The surface of the outer membrane chaperone Skp covered by this nanobody was largely helical, with hydrophobic patches set among polar and acidic side chains. All structures and binding outcomes described here were predicted by computation, and none came from an assay.

Target sequence: MKHLLLSLLFVFSAVSAQESKVGTIDIDYILGLMPELSAVQEQVTAYQTELSEGYAEKLSTYEKALQNYRDNESLLTLMQKKTKEDSLMVMQNELGQYQQNGNQLLALRQEDFMQPLYTKVGQSLERVAEAGGYTQVLLRDNNVVYIDNRFDLTLAVLKDLGIEVPKEQE

Starting nanobody: EVQLQASGGGLVQAGGSLRLSCAASRSISRALSMGWYRQAPGKQRELVASITSAGLTYYPDSVKGRFAISRDNAENTVYLQMNSLKPEDTAVYYCNTFVLGSPNFWGQGTQVTVSS

The two are predicted to dock like this:
Amino acid sequence: MKHLLLSLLFVFSAVSAQESKVGTIDIDYILGLMPELSAVQEQVTAYQTELSEGYAEKLSTYEKALQNYRDNESLLTLMQKKTKEDSLMVMQNELGQYQQNGNQLLALRQEDFMQPLYTKVGQSLERVAEAGGYTQVLLRDNNVVYIDNRFDLTLAVLKDLGIEVPKEQE
Amino acid sequence: EVQLQASGGGLVQAGGSLRLSCAASRSISRALSMGWYRQAPGKQRELVASITSAGLTYYPDSVKGRFAISRDNAENTVYLQMNSLKPEDTAVYYCNTFVLGSPNFWGQGTQVTVSS
Repeated sequence: MKHLLLSLLFVFSAVSAQESKVGTIDIDYILGLMPELSAVQEQVTAYQTELSEGYAEKLSTYEKALQNYRDNESLLTLMQKKTKEDSLMVMQNELGQYQQNGNQLLALRQEDFMQPLYTKVGQSLERVAEAGGYTQVLLRDNNVVYIDNRFDLTLAVLKDLGIEVPKEQE
Repeated sequence: EVQLQASGGGLVQAGGSLRLSCAASRSISRALSMGWYRQAPGKQRELVASITSAGLTYYPDSVKGRFAISRDNAENTVYLQMNSLKPEDTAVYYCNTFVLGSPNFWGQGTQVTVSS
């Protein structure tokens, strides 16, 4: 009885702790081979062009107002000069805010357009890592000083995604 | 914010060659793509070459076979080799990068003028 219970506990204890198996992945390389990347670039470029055209329109309006003020300044009363100068200052501040807001909006739009690609790679990585028994996968960047290439998952993820790696020309 | 400076433009006769350079103010090792664009007077800016982080290149039919893009991450520089130039290649040439979280505005370009 006592030896059977110890045998049962010993079998249960012999379910080994999972060994750590660490891999790496070069996500930037994978993203660079994804056919969806060109569509994302087109969308980002189109949005960037839209922002640039909006800025150019506001800049043109400001430049015309400034030139008109300079051309007619001698005809204005002191109160009229102050009113025009305050209006020009508001326009100048709006230009600065438009550019800063545009940069922030562009960065957010880039991330939004990339999200489907990240999801696709992440799901593929999960499948490949689970099938290979990996417990952690690190981005292959400057923080990875050494890795055995047998534990790099980049090509396996590309294969799982159905993406052909370009062959060397030899 | 990545700042880009395009250079190497000039006046060249049809059939000639030019090599454009684009120096980045920061590392381009995380750029997913880099590209060359051109804008002729009265026309929209158009892509003429791109190269991805995997080295995959793209060219529209108008320049395919004549233009070659390359990147040197160690030098933070992108190149455009332009061969067999035609008068219709006359434009201001700009470079751009696609780095997540690092939006770029179009800076100054470099003028390329191809005489017949």

Residues are numbered sequentially along each chain, not by an antibody convention. At the start, the binder's CDR1 and CDR2 loops lay around Skp Asp28 to Leu33, while CDR3 reached from Skp Val40 and Gln41 across to the helix carrying Gln110 and Met114.

## Variant 1: positions 57 and 103

The binder's Thr57 was changed to Ile and Pro103 to Gly. Thr57, in CDR2, had no stable contact, while Pro103, in CDR3, rested against Skp Asn103, Leu106 and Ala107. Swapped into the starting design, the pair boosted predicted binding and became the running best.

Ile57 remained out of contact, and Gly103 only grazed Skp Val44, Gln48, Leu106 and Gln110. However, binder Asn96 and Asn104 gained hydrogen bonds to Skp Gln41, replacing that of Ser33, and the Ser102 backbone bonded to Skp Gln110. Binder Phe98 lost its packing against Skp Val40 and Met114. Glycine's flexibility may have let CDR3 resettle, although neither substitution was tested alone.

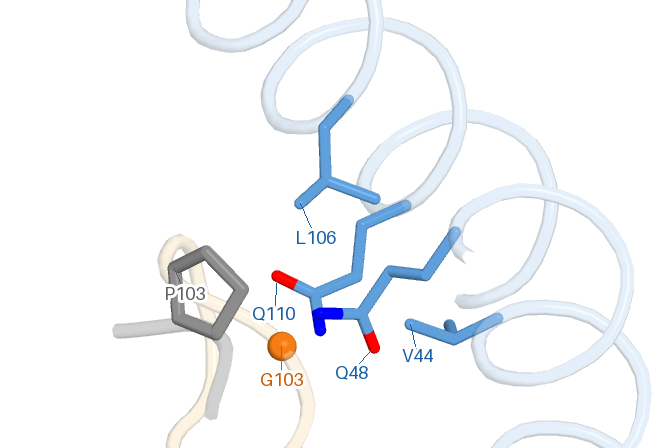
Pro103 to Gly near Skp Val44, Gln48, Leu106 and Gln110, with the old side chain gray, the new residue orange and target residues blue. In every panel, a dashed line is a polar contact in that particular model; the discussion ignores those that don't recur across predictions.

## Variant 2: position 54

In CDR2, Ala54, which nestled against Skp Tyr29, Gly32 and Leu33, was changed to Pro. The complex was predicted to form less readily.

Proline kept those contacts, but binder Ser53 lost its hydrogen bond to the Skp Asp28 backbone, and binder Leu32 left Skp Leu31. The ring probably constrained the loop enough to displace its neighbours.

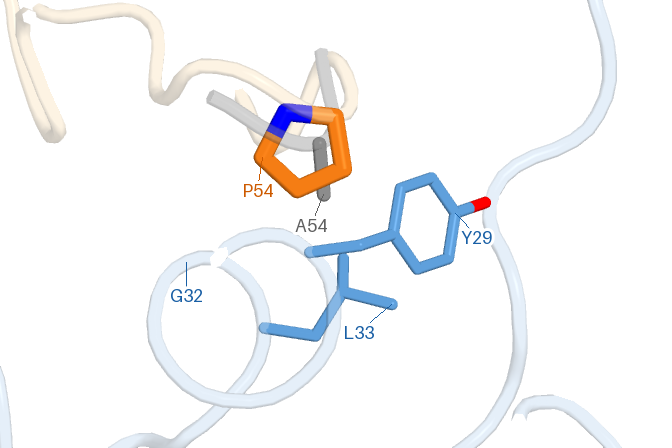
Ala54 to Pro beside Skp Tyr29, Gly32 and Leu33.

## Variant 3: positions 33, 56 and 102

This variant combined Ser33 to Ala, Leu56 to Lys and Ser102 to Gln. Ser33 had brushed Skp Gln41, Leu56 had lightly touched Skp Gly32, Leu33 and Pro166, and the Ser102 backbone had bonded to Skp Gln110. The binder's modelled hold was stronger, and all three substitutions were carried forward.

Ala33 and Gln102 preserved the earlier contacts, while Lys56 packed against Skp Leu33. Lysine's long hydrocarbon stem can cover a hydrophobic residue while leaving its charge in water, which may have helped, but the credit could not be divided.

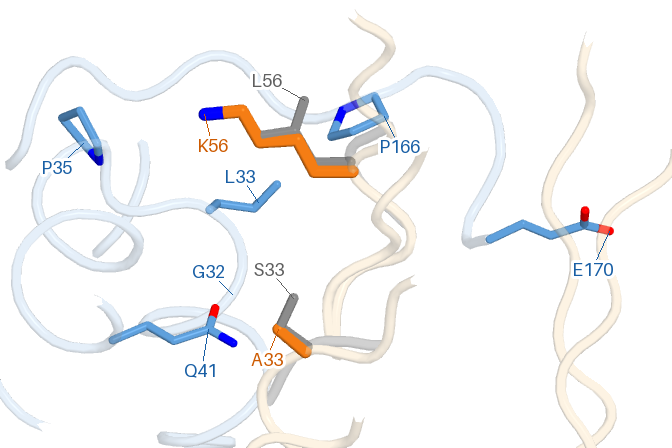
Leu56 to Lys and Ser33 to Ala, with Skp Gly32, Leu33, Gln41 and Pro166.

## Variant 4: positions 102 and 104

In CDR3, Gln102 was returned to Ser and Asn104 was changed to Ser. Gln102 had bonded through its backbone to Skp Gln110, and Asn104 to Skp Gln41, Thr45 and Gln48. The pair pushed predicted binding sharply downward.

The pose shifted. Ser102 lost contact, Ser104 bonded only through its backbone to Skp Gln110, and binder Asn96 and Phe98 both left Skp Gln41. New packing, including binder Trp106 against Skp Gln48, did not compensate. Since an earlier running best had tolerated Ser102, the likelier cause was the loss of the Asn104 amide, which can both donate and accept hydrogen bonds.

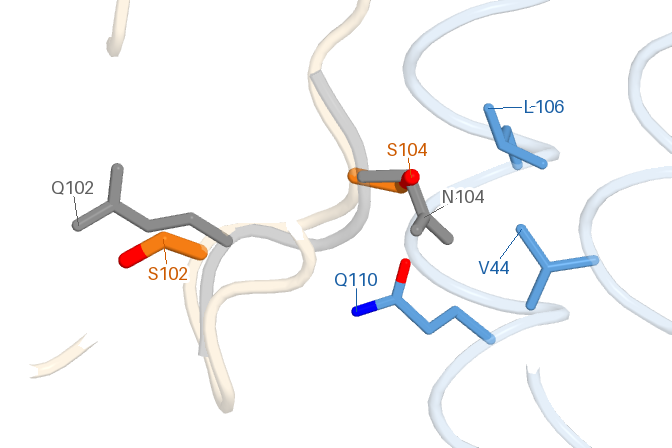
Asn104 to Ser and Gln102 to Ser, with Skp Val44, Leu106 and Gln110.

## Variant 5: positions 30 and 56

Arg30, the CDR1 residue forming a salt bridge with Skp Asp28, was changed to Phe, and Lys56, lying against Skp Leu33, to Gln. Introduced into the running best, these substitutions severely impaired predicted binding.

No reliable binding arrangement emerged, so new contacts could not be assigned. Phenylalanine cannot pair with a carboxylate, making the missing salt bridge a plausible cause, though both substitutions removed a positive charge.

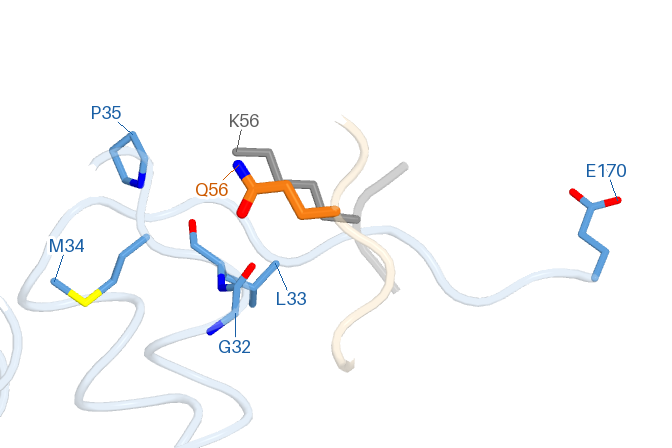
Lys56 to Gln near Skp Gly32, Leu33 and Glu170.

## Variant 6: positions 30, 32 and 56

Next came Arg30 to Pro, Leu32 to Ser and Lys56 to Asn. Arg30 had paired with Skp Asp28, Leu32 had packed against Skp Asp28, Leu31 and Leu37, and Lys56 against Skp Leu33. The complex was expected to form far less readily.

The binder could not be placed with confidence. Removing a charge pair together with hydrophobic cover probably left too little to anchor this end of the interface.

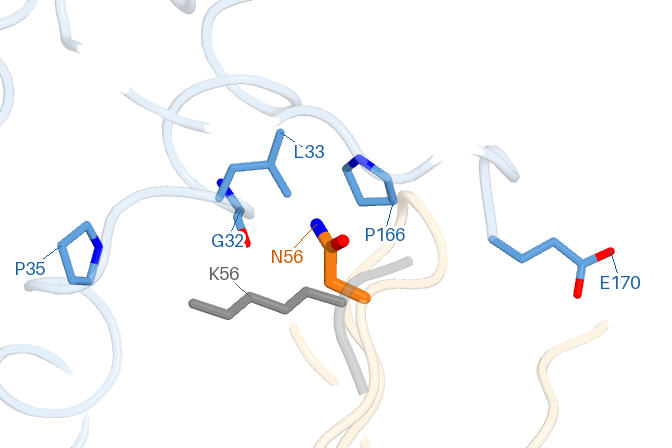
Lys56 to Asn, laid onto the earlier pose, near Skp Gly32, Leu33 and Pro166.

## Variant 7: positions 29, 53 and 101

Ser29 was changed to Arg, Ser53 to Lys and Gly101 to Glu. Ser29 had no lasting contact, Ser53 hydrogen-bonded to the Skp Asp28 backbone, and the Gly101 backbone bonded to Skp Gln110. The computed hold on Skp was much weaker.

The position of the binder became uncertain. Long charged side chains may have crowded the places where Ser53 and Gly101 approached the target closely.

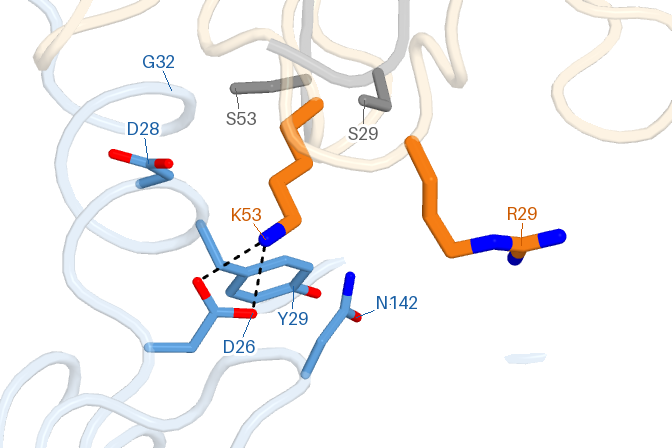
Ser53 to Lys and Ser29 to Arg, with Skp Asp26, Asp28, Tyr29 and Gly32.

## Variant 8: positions 54, 55 and 101

This variant carried Ala54 to Asp, Gly55 to Glu and Gly101 to Leu. Ala54 had sat against Skp Tyr29, Gly32 and Leu33, Gly55 had no regular partner, and Gly101 had bonded to Skp Gln110. Together they drove predicted binding steeply downward.

No dependable complex was obtained. Aspartate would have put a charge against a largely nonpolar patch, and replacing the glycines may have strained both loops.

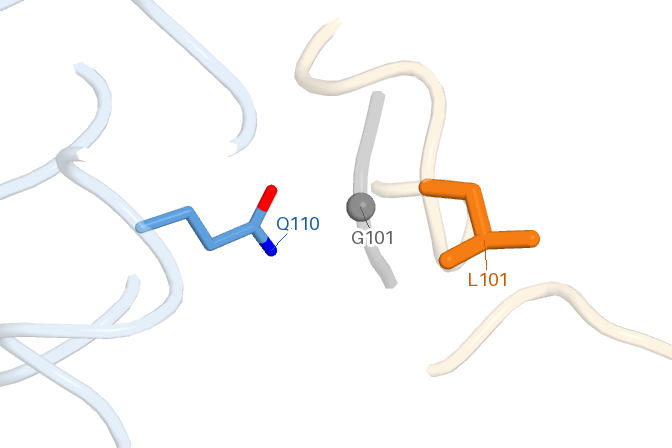
Gly101 to Leu, laid onto the earlier pose, beside Skp Gln110.

## Variant 9: positions 55 and 98

Gly55, which had no steady contact, was changed to Pro, and Phe98, which packed against Skp Gln41, Val44 and Gln110, to Leu. Placed in the running best, the pair greatly impaired modelled binding.

The model settled on no convincing pose. Leucine may have been too small to replace the aromatic ring between the helices, or proline may have distorted CDR2.

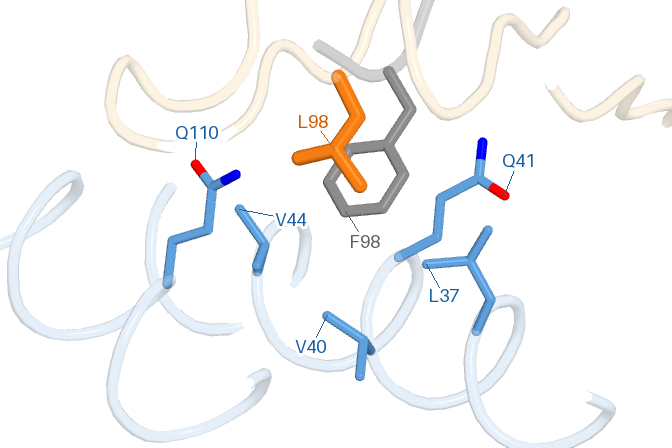
Phe98 to Leu among Skp Leu37, Val40, Gln41, Val44 and Gln110.

## Variant 10: positions 54, 99 and 101

Ala54 was changed to Tyr, Val99 to Thr and Gly101 to Asn. Ala54 had contacted Skp Tyr29, Gly32 and Leu33, while Val99 had grazed Skp Gln110 and Gly101 had bonded to it. The complex was predicted to form much less readily.

No trustworthy pose was found. Tyrosine was plausibly too large for alanine's niche, although the CDR3 substitutions could also have been responsible.

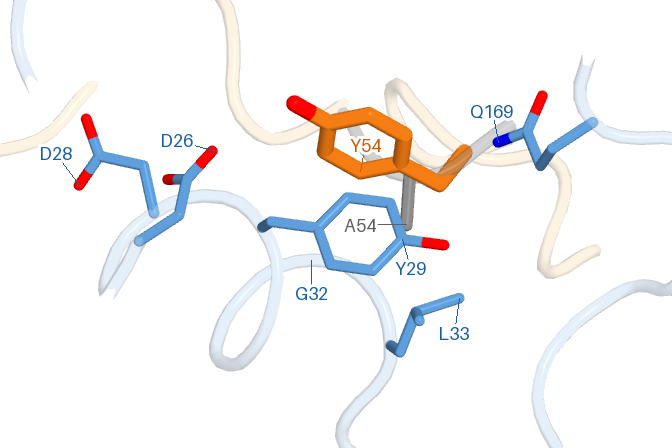
Ala54 to Tyr near Skp Asp28, Tyr29, Gly32 and Leu33.

## Variant 11: positions 30, 53 and 103

The substitutions were Arg30 to Gln, Ser53 to Trp and Gly103 to Val. Arg30 and Ser53 had both engaged Skp Asp28, and the Gly103 backbone had bonded to Skp Gln110. The binder's predicted hold was far weaker.

In a shifted pose, Gln30 lost contact, Trp53 leaned on Skp Tyr29, and Val103 on Skp Asn103 and Leu106. Binder framework residues Tyr37, Leu47 and Ser50 met the target, but Asn96 lost Skp Gln41, and Gly101 and Gln102 lost Skp Gln110. The added bulk apparently could not make up for these polar contacts.

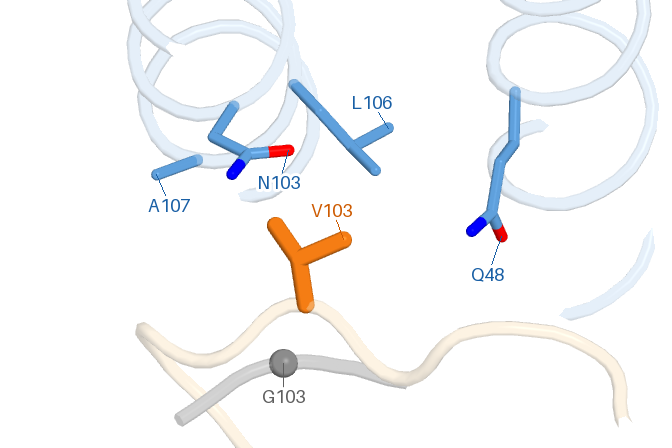
Gly103 to Val near Skp Gln48, Asn103, Leu106 and Ala107.

## Variant 12: position 53

Ser53, hydrogen-bonded to the Skp Asp28 backbone, was changed to Arg. This substitution alone pushed computed binding strongly downward.

No pose could be assigned confidently. Although a positive charge might seem suited to the nearby aspartate, the site probably required a short hydrogen-bonding group, consistent with the Lys and Trp variants.

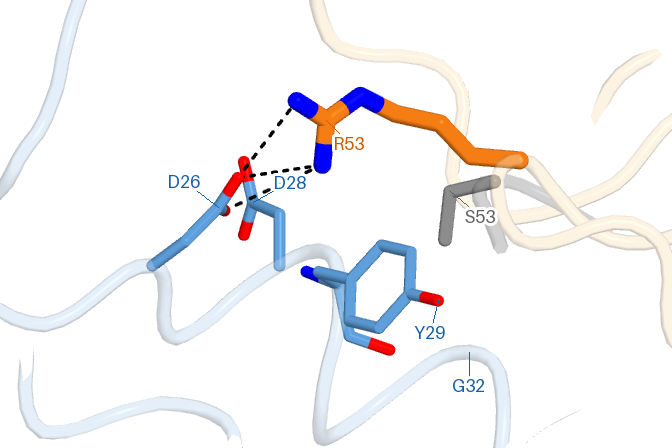
Ser53 to Arg near Skp Asp26, Asp28, Tyr29 and Gly32.

## Variant 13: position 53

The same Ser53, with its bond to Skp Asp28, was changed to Pro. Swapped into the running best, proline badly impaired predicted binding.

The binding arrangement was again unresolved. Proline is compact but has neither a hydroxyl nor a backbone NH, and it restricts the loop, so small size alone seemed insufficient.

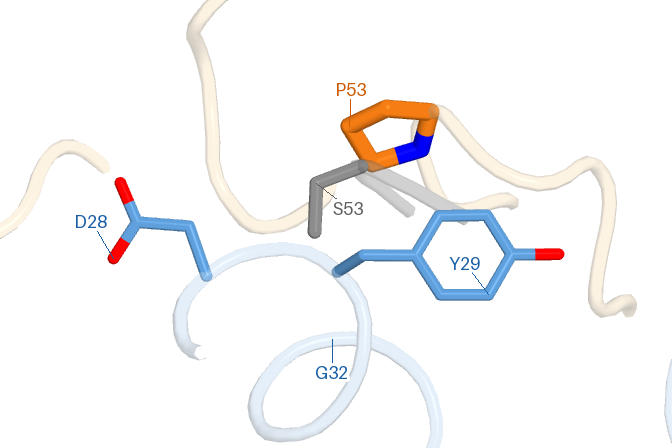
Ser53 to Pro beside Skp Asp28, Tyr29 and Gly32.

## Variant 14: position 104

Asn104, hydrogen-bonded to Skp Gln41, Thr45 and Gln48, was changed to Pro. The complex was expected to form less readily.

Pro104 packed against Skp Val44 and Leu106, and binder Tyr37 and Leu47 gained contacts. However, binder Asn96 lost Skp Gln41, and distant Arg30 and Ser53 lost their bonds to Skp Asp28. As the Ser104 variant had suggested, asparagine's hydrogen bonds seemed to help position the whole binder.

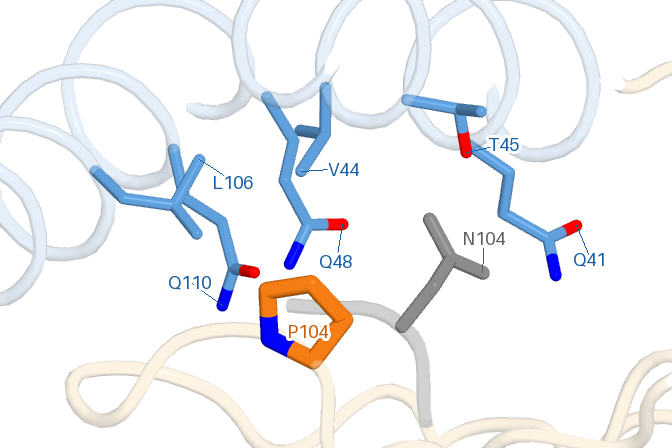
Asn104 to Pro among Skp Gln41, Val44, Thr45, Gln48 and Leu106.

## Variant 15: position 34

Met34, a CDR1 residue with no stable target contact, was changed to Gln. The binder's modelled hold was stronger, and the substitution was kept.

Gln34 did not engage Skp either, but binder Phe98 regained its packing against Skp Val40. The effect was presumably indirect, and the contacts did not reveal how it arose.

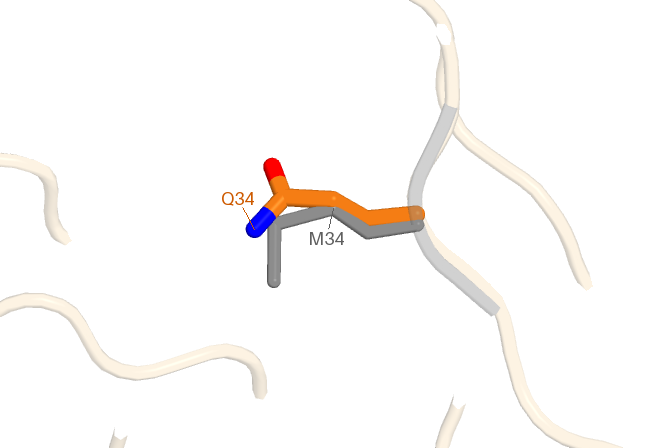
Met34 to Gln, with no target residue close enough to be drawn.

## What the predictions favored

Variant 15 was the best design overall, with a confidently modelled interface and predicted binding far better than at the start. It carried Ser33 to Ala, Met34 to Gln, Leu56 to Lys, Thr57 to Ile, Ser102 to Gln and Pro103 to Gly.

Final nanobody: EVQLQASGGGLVQAGGSLRLSCAASRSISRALAQGWYRQAPGKQRELVASITSAGKIYYPDSVKGRFAISRDNAENTVYLQMNSLKPEDTAVYYCNTFVLGQGNFWGQGTQVTVSS

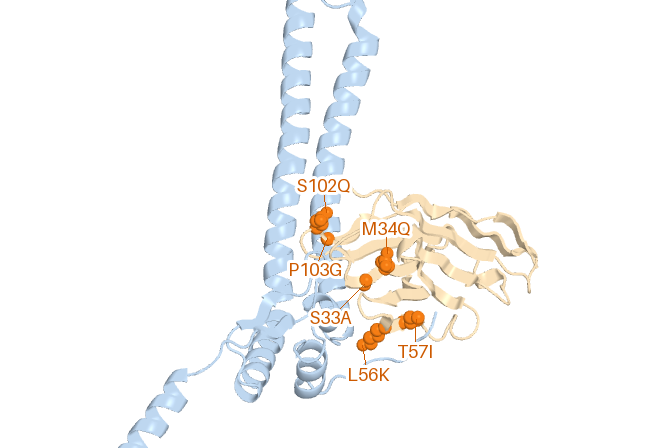
The final complex, with Skp pale blue, the binder pale orange and the side chains that differ from the start as orange spheres.

Around Skp Asp28 to Leu33, the predictions favored a close fit: a positive charge at binder position 30, a hydrophobic side chain at 32, small hydroxyl-bearing residues at 52 and 53, alanine at 54, and a long stem at 56. In CDR3, they favored an aromatic ring at 98 against Skp Val40 and Val44, leucine at 100 against Skp Met114, and asparagines at 96 and 104 facing the polar face formed by Skp Gln41, Thr45 and Gln48. Glycines at 101 and 103 appeared to suit a loop that bound Skp Gln110 through its backbone.

Single substitutions argued against arginine at 53 and proline at 53, 54 or 104. Combined substitutions gave less certain warnings against losing Arg30 or Phe98, placing bulk or charge at 54, and replacing the loop glycines. In these models, new packing did not repay the loss of well-placed hydrogen bonds.